The target was tRNA(adenine(34)) deaminase from Pseudomonadota.

Target sequence: MASVLCPRRALGVQDHPQAIWYESALAMRRLAESWGDQPYGAVLVQGSAIIGNGPSRVVKNGNPDAHAEREAIRDAVATVGAEAVRGSVLYSTSRPCYTCERAAAKAGVARMYFGPALQDAGVPGGG

Starting antibody Fv, numbered sequentially along each chain: VH: QVQLVQSGAEVKKPGSSVKVSCKASGYTSTSYYSSWVRQAPGQGLEYLGIILDGGNFSNYNEKFKGRVTITADKSTSTAYMELSSLRSEDTAVYYCARNTRLIGREPGVTMVWGQGTMVTVSS VL: DVVMTQSPLSLPVTLGQPASISCRSSQSLLSDFGVTLLYWFQQRPGQSPRRLIYEASKRASGVPDRFSGSGSGTDFTLKISRVEAEDVGVYYCMQLIEYPPTFGQGTKLEIK

All structures and outcomes described here were computed predictions, unverified by measurement.

## Step 1: Heavy Ser31 to tryptophan

With tryptophan in place of heavy Ser31, the complex was predicted to hold about as well as before, and the starting design remained the reference. Serine had rested against target Ala49. Tryptophan found no lasting contact, but neighbouring heavy Tyr32 moved against Ala49, which may have offset the loss.

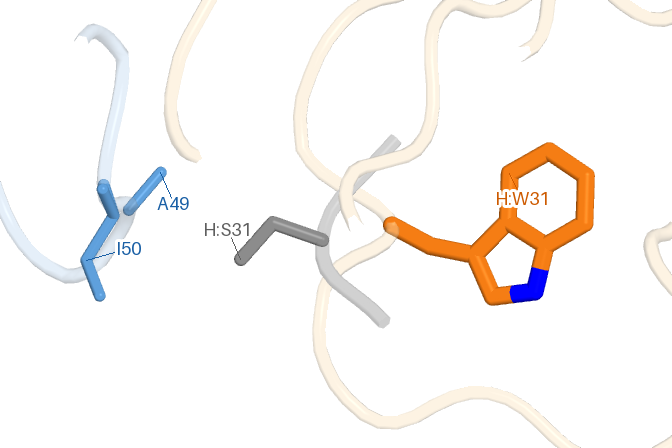
Tryptophan (orange) in place of heavy Ser31 (gray), with target Ala49 and Ile50 (blue). The close-ups each come from a single predicted structure, whose polar contacts are dashed; some don't hold up in repeat predictions, and the text doesn't count them.

## Step 2: Heavy Leu102 to valine

Due to valine in place of heavy Leu102, the modelled interaction was reinforced, and this variant became the reference. Neither side chain kept a steady hold on the target, so the contacts did not explain the gain. The shorter, beta-branched valine may have influenced the shape of CDR-H3.

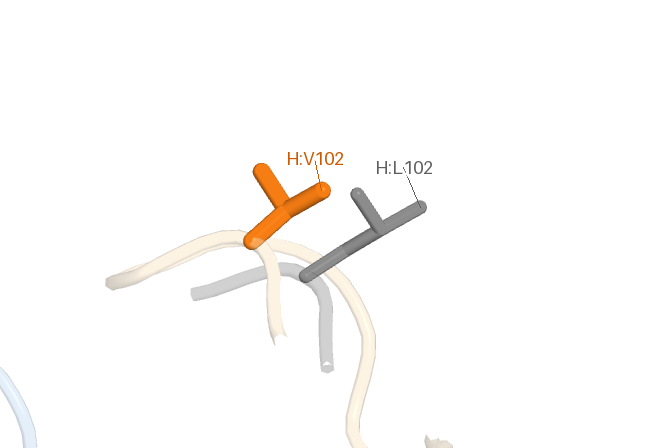
Valine in place of heavy Leu102, with no target residue near enough to draw.

## Step 3: Light Val35 to tryptophan

For tryptophan in place of light Val35, the computed result was a large loss of binding relative to the reference, and valine stayed. This CDR-L1 valine had sat against Arg74 and Ala78 on a target helix. The variant could not be placed reliably, so its contacts were unknown, but the indole ring was plausibly too bulky for the space.

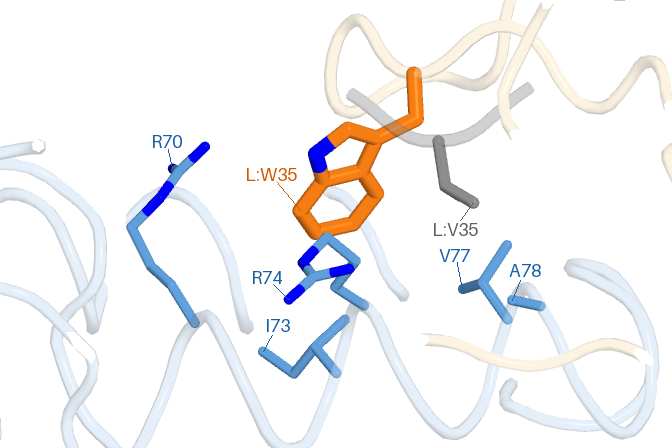
Tryptophan in place of light Val35, with target Arg70, Ile73, Arg74, Val77 and Ala78.

## Step 4: Light Phe33 to leucine

Leucine in place of light Phe33 was a predicted loss for binding and was not kept. The CDR-L1 ring had spanned two helical stretches of the target, touching Ile73 and Val77 on one and Lys106 and Ala107 on the other. Leucine held only the first pair, and its shorter reach probably mattered in this background.

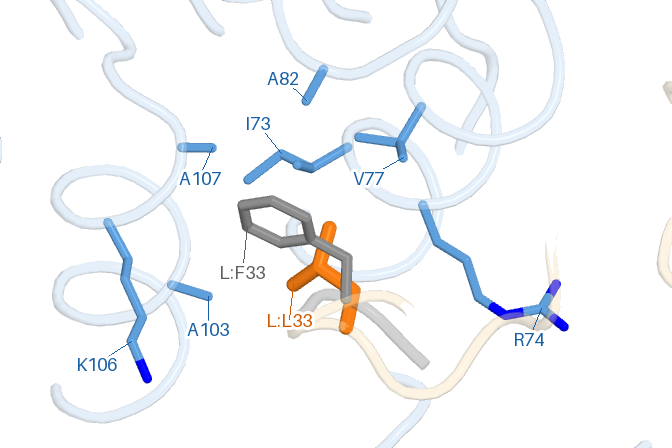
Leucine in place of light Phe33, with target residues including Ile73, Val77, Lys106 and Ala107.

## Step 5: Light Val35 to isoleucine

With isoleucine in place of light Val35, predicted binding trailed far behind that of the reference, so valine again stayed. Isoleucine still met target Arg74 and Ala78, but contacts shifted elsewhere. Light Phe33 left target Lys106, heavy Val109 left target Thr79, and heavy Ser31 lost its hydrogen bond to the backbone of target Ile50. Heavy Leu52 and Pro107 picked up target Ala49 and Asp75, respectively. Together with the tryptophan result, this suggested a site so snug that one added carbon could shift how the antibody sat.

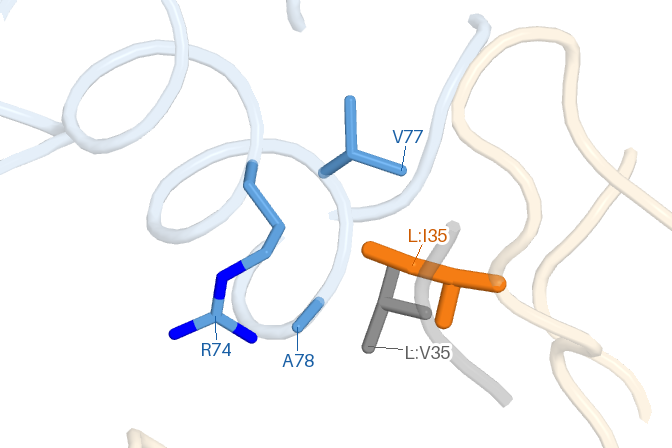
Isoleucine in place of light Val35, with target Arg74, Val77 and Ala78.

## Step 6: Heavy Asn99 to isoleucine

Owing to isoleucine in place of heavy Asn99, the modelled complex strengthened greatly, and the mutation joined heavy Val102 in the reference. The CDR-H3 asparagine had made no lasting target contact, and isoleucine only grazed target Thr79 and Val80.

More changed elsewhere. Heavy Ile50, Leu52 and Ile103 settled against target Val80, Ala49 and Met28, respectively, while light Leu96 left target Gly81 and heavy Ser31 lost its hydrogen bond to target Ile50. The benefit was therefore probably indirect, with a nonpolar side chain helping to seat the heavy loops on hydrophobic parts of the target.

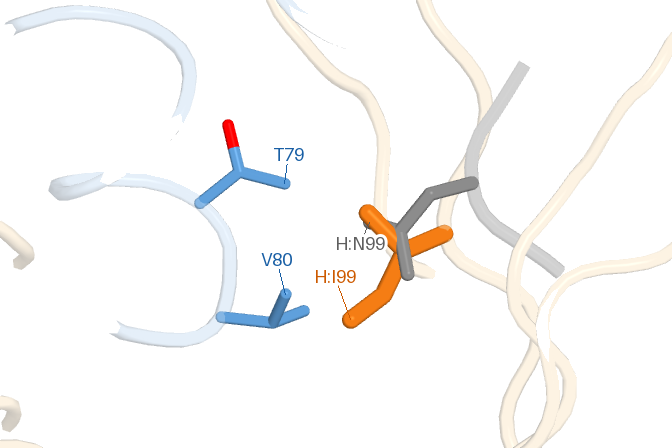
Isoleucine in place of heavy Asn99, with target Thr79 and Val80.

## Step 7: Heavy Arg101 to leucine

Due to leucine in place of heavy Arg101, the predicted interaction was undermined, and arginine was retained. From CDR-H3 it had formed a salt bridge with target Asp75 and hydrogen bonds to target Thr79 and the Ile51 backbone, while lying against target Ile50, Ile51 and Thr79. Leucine kept only the nonpolar contact with Ile51, and light Val35 lost touch with target Val77. The likely cost was the polar network, which a hydrocarbon side chain cannot supply.

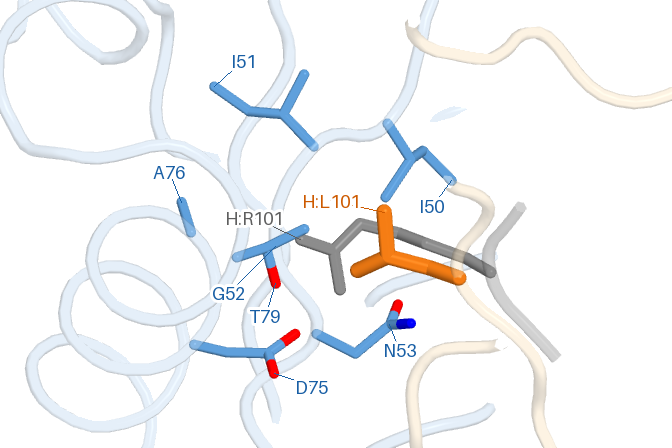
Leucine in place of heavy Arg101, with target residues including Ile50, Ile51, Asp75 and Thr79.

## Step 8: Light Leu96 to asparagine

When binding was computed for asparagine in place of light Leu96, the result was a loss, leaving the reference unchanged. The CDR-L3 leucine had leaned on target Val80, whereas asparagine hydrogen-bonded to that residue's backbone. Heavy Glu106 gained contact with target Lys60, and heavy Arg101 stopped resting on target Ile50. The new bond apparently did not repay the lost hydrophobic contact and the cost of taking an amide out of water.

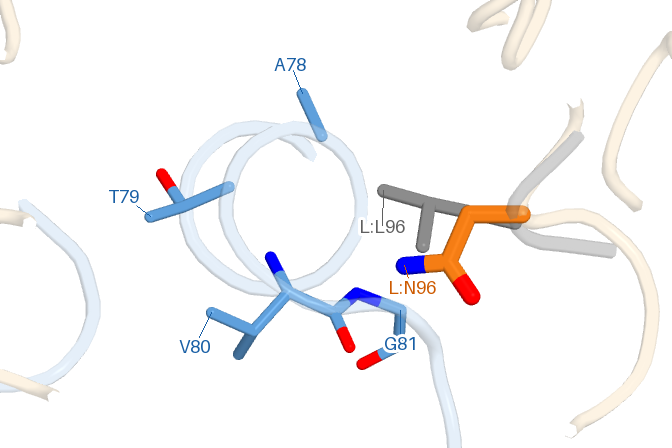
Asparagine in place of light Leu96, with target Ala78, Thr79, Val80 and Gly81.

## Step 9: Heavy Ser31 to threonine

Threonine in place of heavy Ser31 was predicted to be binding-neutral and was not carried forward. Both residues lay against target Ala49. As with tryptophan, the result suggested that this CDR-H1 position was fairly indifferent to size.

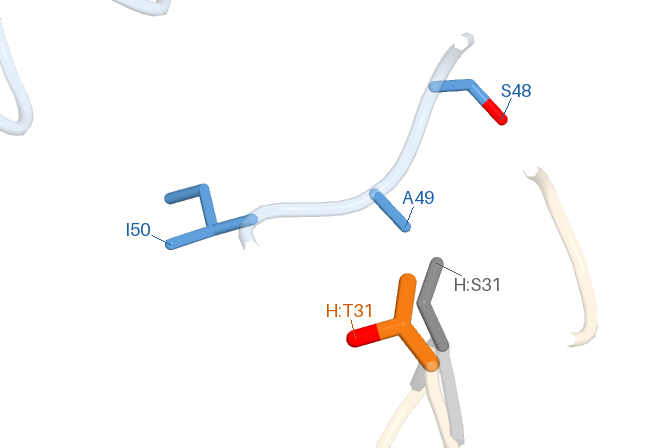
Threonine in place of heavy Ser31, with target Ser48, Ala49 and Ile50.

## Step 10: Light Phe33 to lysine

With lysine in place of light Phe33, computed binding fell far short of the reference, and phenylalanine stayed. Like leucine, lysine touched target Ile73 and Val77 but missed Lys106 and Ala107. Its larger penalty may have come from bringing a positive charge onto a nonpolar patch near target Lys106.

The heavy chain's contacts also shifted. Heavy Ile50 and Leu52 left target Val80 and Ala49, and heavy Asp53 replaced heavy Gly54 in a hydrogen bond with target Ser48. Heavy Tyr33 and Asn56 reached target Ile51 and Gly47.

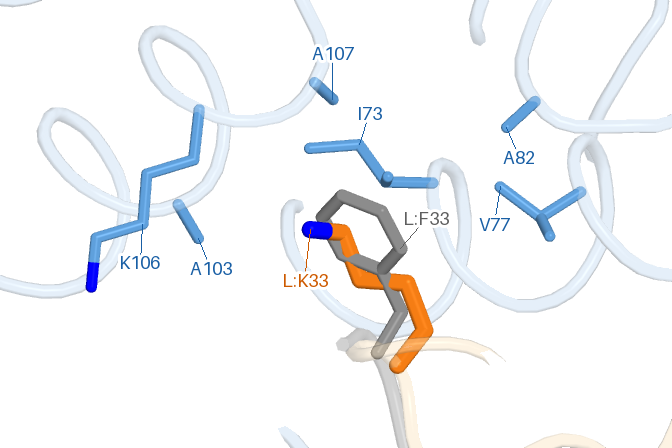
Lysine in place of light Phe33, with target residues including Ile73, Val77, Lys106 and Ala107.

## Step 11: Heavy Asp53 to valine

Owing to valine in place of heavy Asp53, the complex was predicted to strengthen, and the variant became the reference. Both side chains merely brushed target Ala49. However, heavy Ser31 gained a hydrogen bond to the backbone of target Ser48, and the backbone of heavy Phe57 gained one to target Gln46, while light Val35 left target Val77. Removing a charge beside a nonpolar residue may have let CDR-H2 settle better along this stretch.

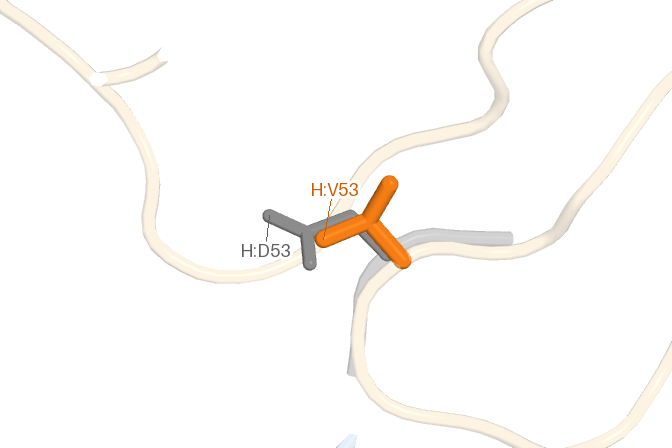
Valine in place of heavy Asp53, with no target residue near enough to draw.

## Step 12: Heavy Asn59 to aspartate

Due to aspartate in place of heavy Asn59, the modelled interaction was severely undermined, and the mutation was dropped. The CDR-H2 asparagine had lightly touched target Glu83. Repulsion between two carboxylates was a plausible cause, although the variant gave no dependable structure in which to check it.

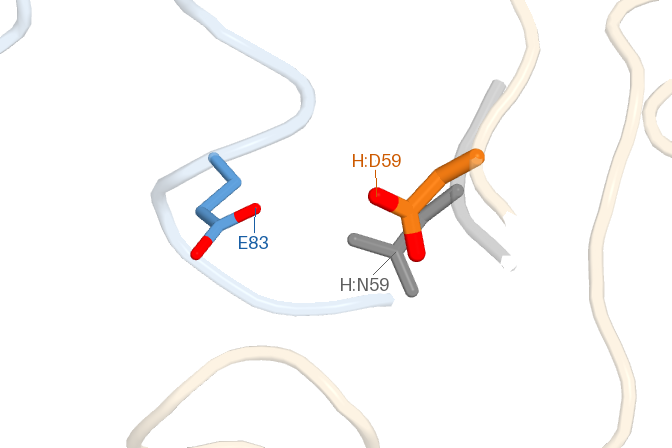
Aspartate in place of heavy Asn59, laid onto the earlier design's pose, with target Glu83.

## Step 13: Light Phe33 to leucine, in a new background

Leucine in place of light Phe33 was examined again, now alongside heavy Ile99 and Val53, and predicted binding was on a par with the reference, which kept phenylalanine. Leucine once more held target Ile73 and Val77 and lost Lys106 and Ala107. The hydrogen bond from heavy Phe57 to target Gln46 also disappeared. These contacts did not explain the difference from step 4, though a better-seated heavy chain may have made the ring's reach less important.

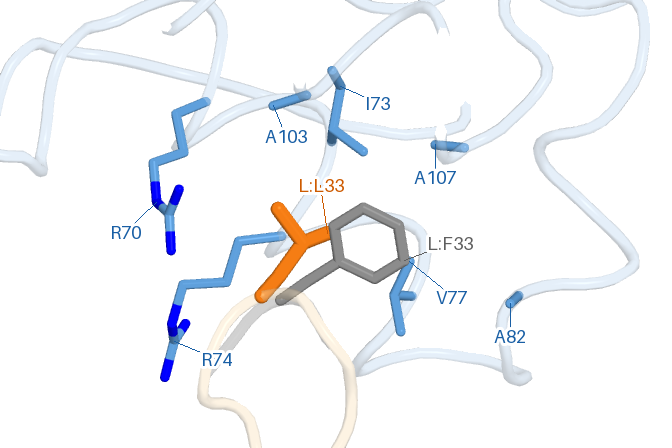
Leucine in place of light Phe33, with target residues including Ile73, Val77, Ala103 and Ala107.

## Step 14: Light Asp32 to tyrosine

Tyrosine in place of light Asp32 was neutral for computed binding and was not adopted. Either CDR-L1 residue rested against target Lys106, and the variant added a hydrogen bond between heavy Asn59 and target Glu83. Aspartate had formed no salt bridge with the lysine, which may be why its charge was dispensable.

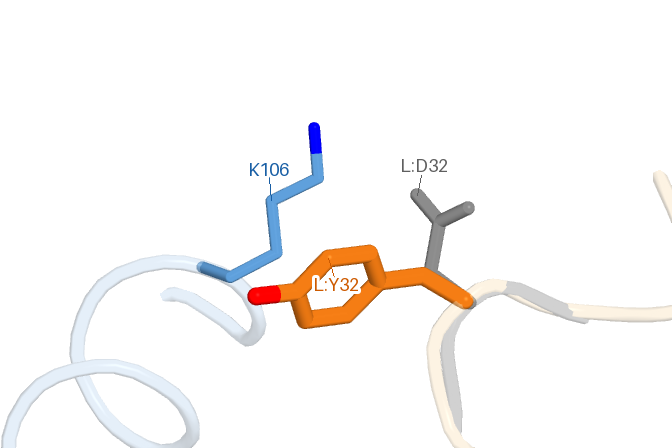
Tyrosine in place of light Asp32, with target Lys106.

## Step 15: Light Tyr39 to phenylalanine

With phenylalanine in place of light Tyr39, expected binding resembled that of the reference, so tyrosine stayed. Removing the hydroxyl erased a hydrogen bond to the backbone of target Ala78 and left the ring just skimming Ala78 and Thr79. Light Val35 regained target Val77. Either the bond was worth little or that contact compensated.

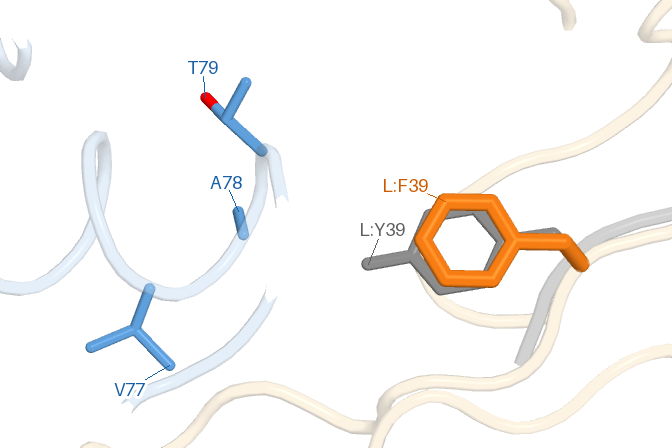
Phenylalanine in place of light Tyr39, with target Val77, Ala78 and Thr79.

## Step 16: Heavy Arg105 to glutamate

With glutamate in place of heavy Arg105, the modelled complex stayed about as strong as before, and the reference stood. Both CDR-H3 residues hydrogen-bonded to target Trp35 through their own backbone, which probably explained why reversing the side-chain charge mattered so little.

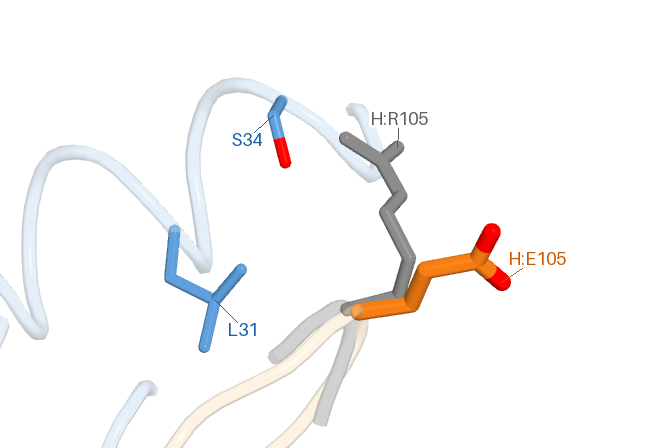
Glutamate in place of heavy Arg105, with target Leu31 and Ser34.

## The final design and the target's preferences

The best design overall came from step 11. It carried heavy Val53, Ile99 and Val102 with an unchanged light chain, and was predicted to bind far better than the start, through a confidently modelled interface.

Final sequence: VH: QVQLVQSGAEVKKPGSSVKVSCKASGYTSTSYYSSWVRQAPGQGLEYLGIILVGGNFSNYNEKFKGRVTITADKSTSTAYMELSSLRSEDTAVYYCARITRVIGREPGVTMVWGQGTMVTVSS VL: DVVMTQSPLSLPVTLGQPASISCRSSQSLLSDFGVTLLYWFQQRPGQSPRRLIYEASKRASGVPDRFSGSGSGTDFTLKISRVEAEDVGVYYCMQLIEYPPTFGQGTKLEIK

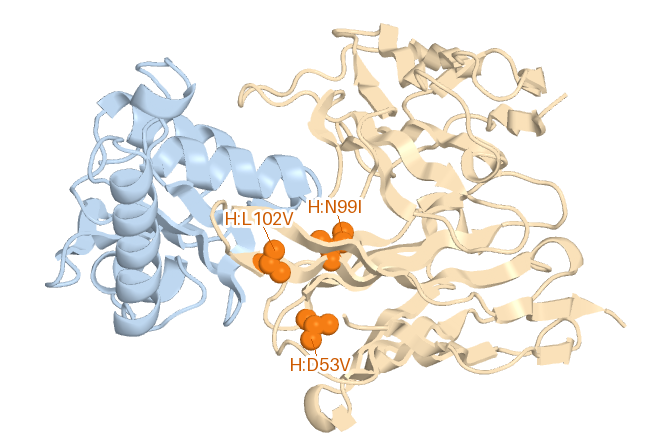
The whole final complex, with the target pale blue, the binder pale orange and the side chains that differ from the start as orange spheres.

The predictions favored hydrophobic coverage of the target from Ile73 to Val80, together with arginine at heavy 101 to link target Asp75 and Thr79 with the Ile50–Ile51 strand. On the light chain they preferred a compact valine at 35, a nonpolar leucine at 96, and phenylalanine at 33, where leucine matched it only in the later background. All the retained gains came from beta-branched, nonpolar residues at heavy 53, 99 and 102, which had little or no target contact and probably acted through loop positioning.

Heavy 31 and 105 and light 32 and 39 tolerated the mutations tried, without predicted benefit. The predictions weighed against losing the polar contacts of heavy Arg101 or putting asparagine at light 96, and most strongly against extra bulk at light 35, a positive charge at light 33, and a negative charge at heavy 59 beside target Glu83.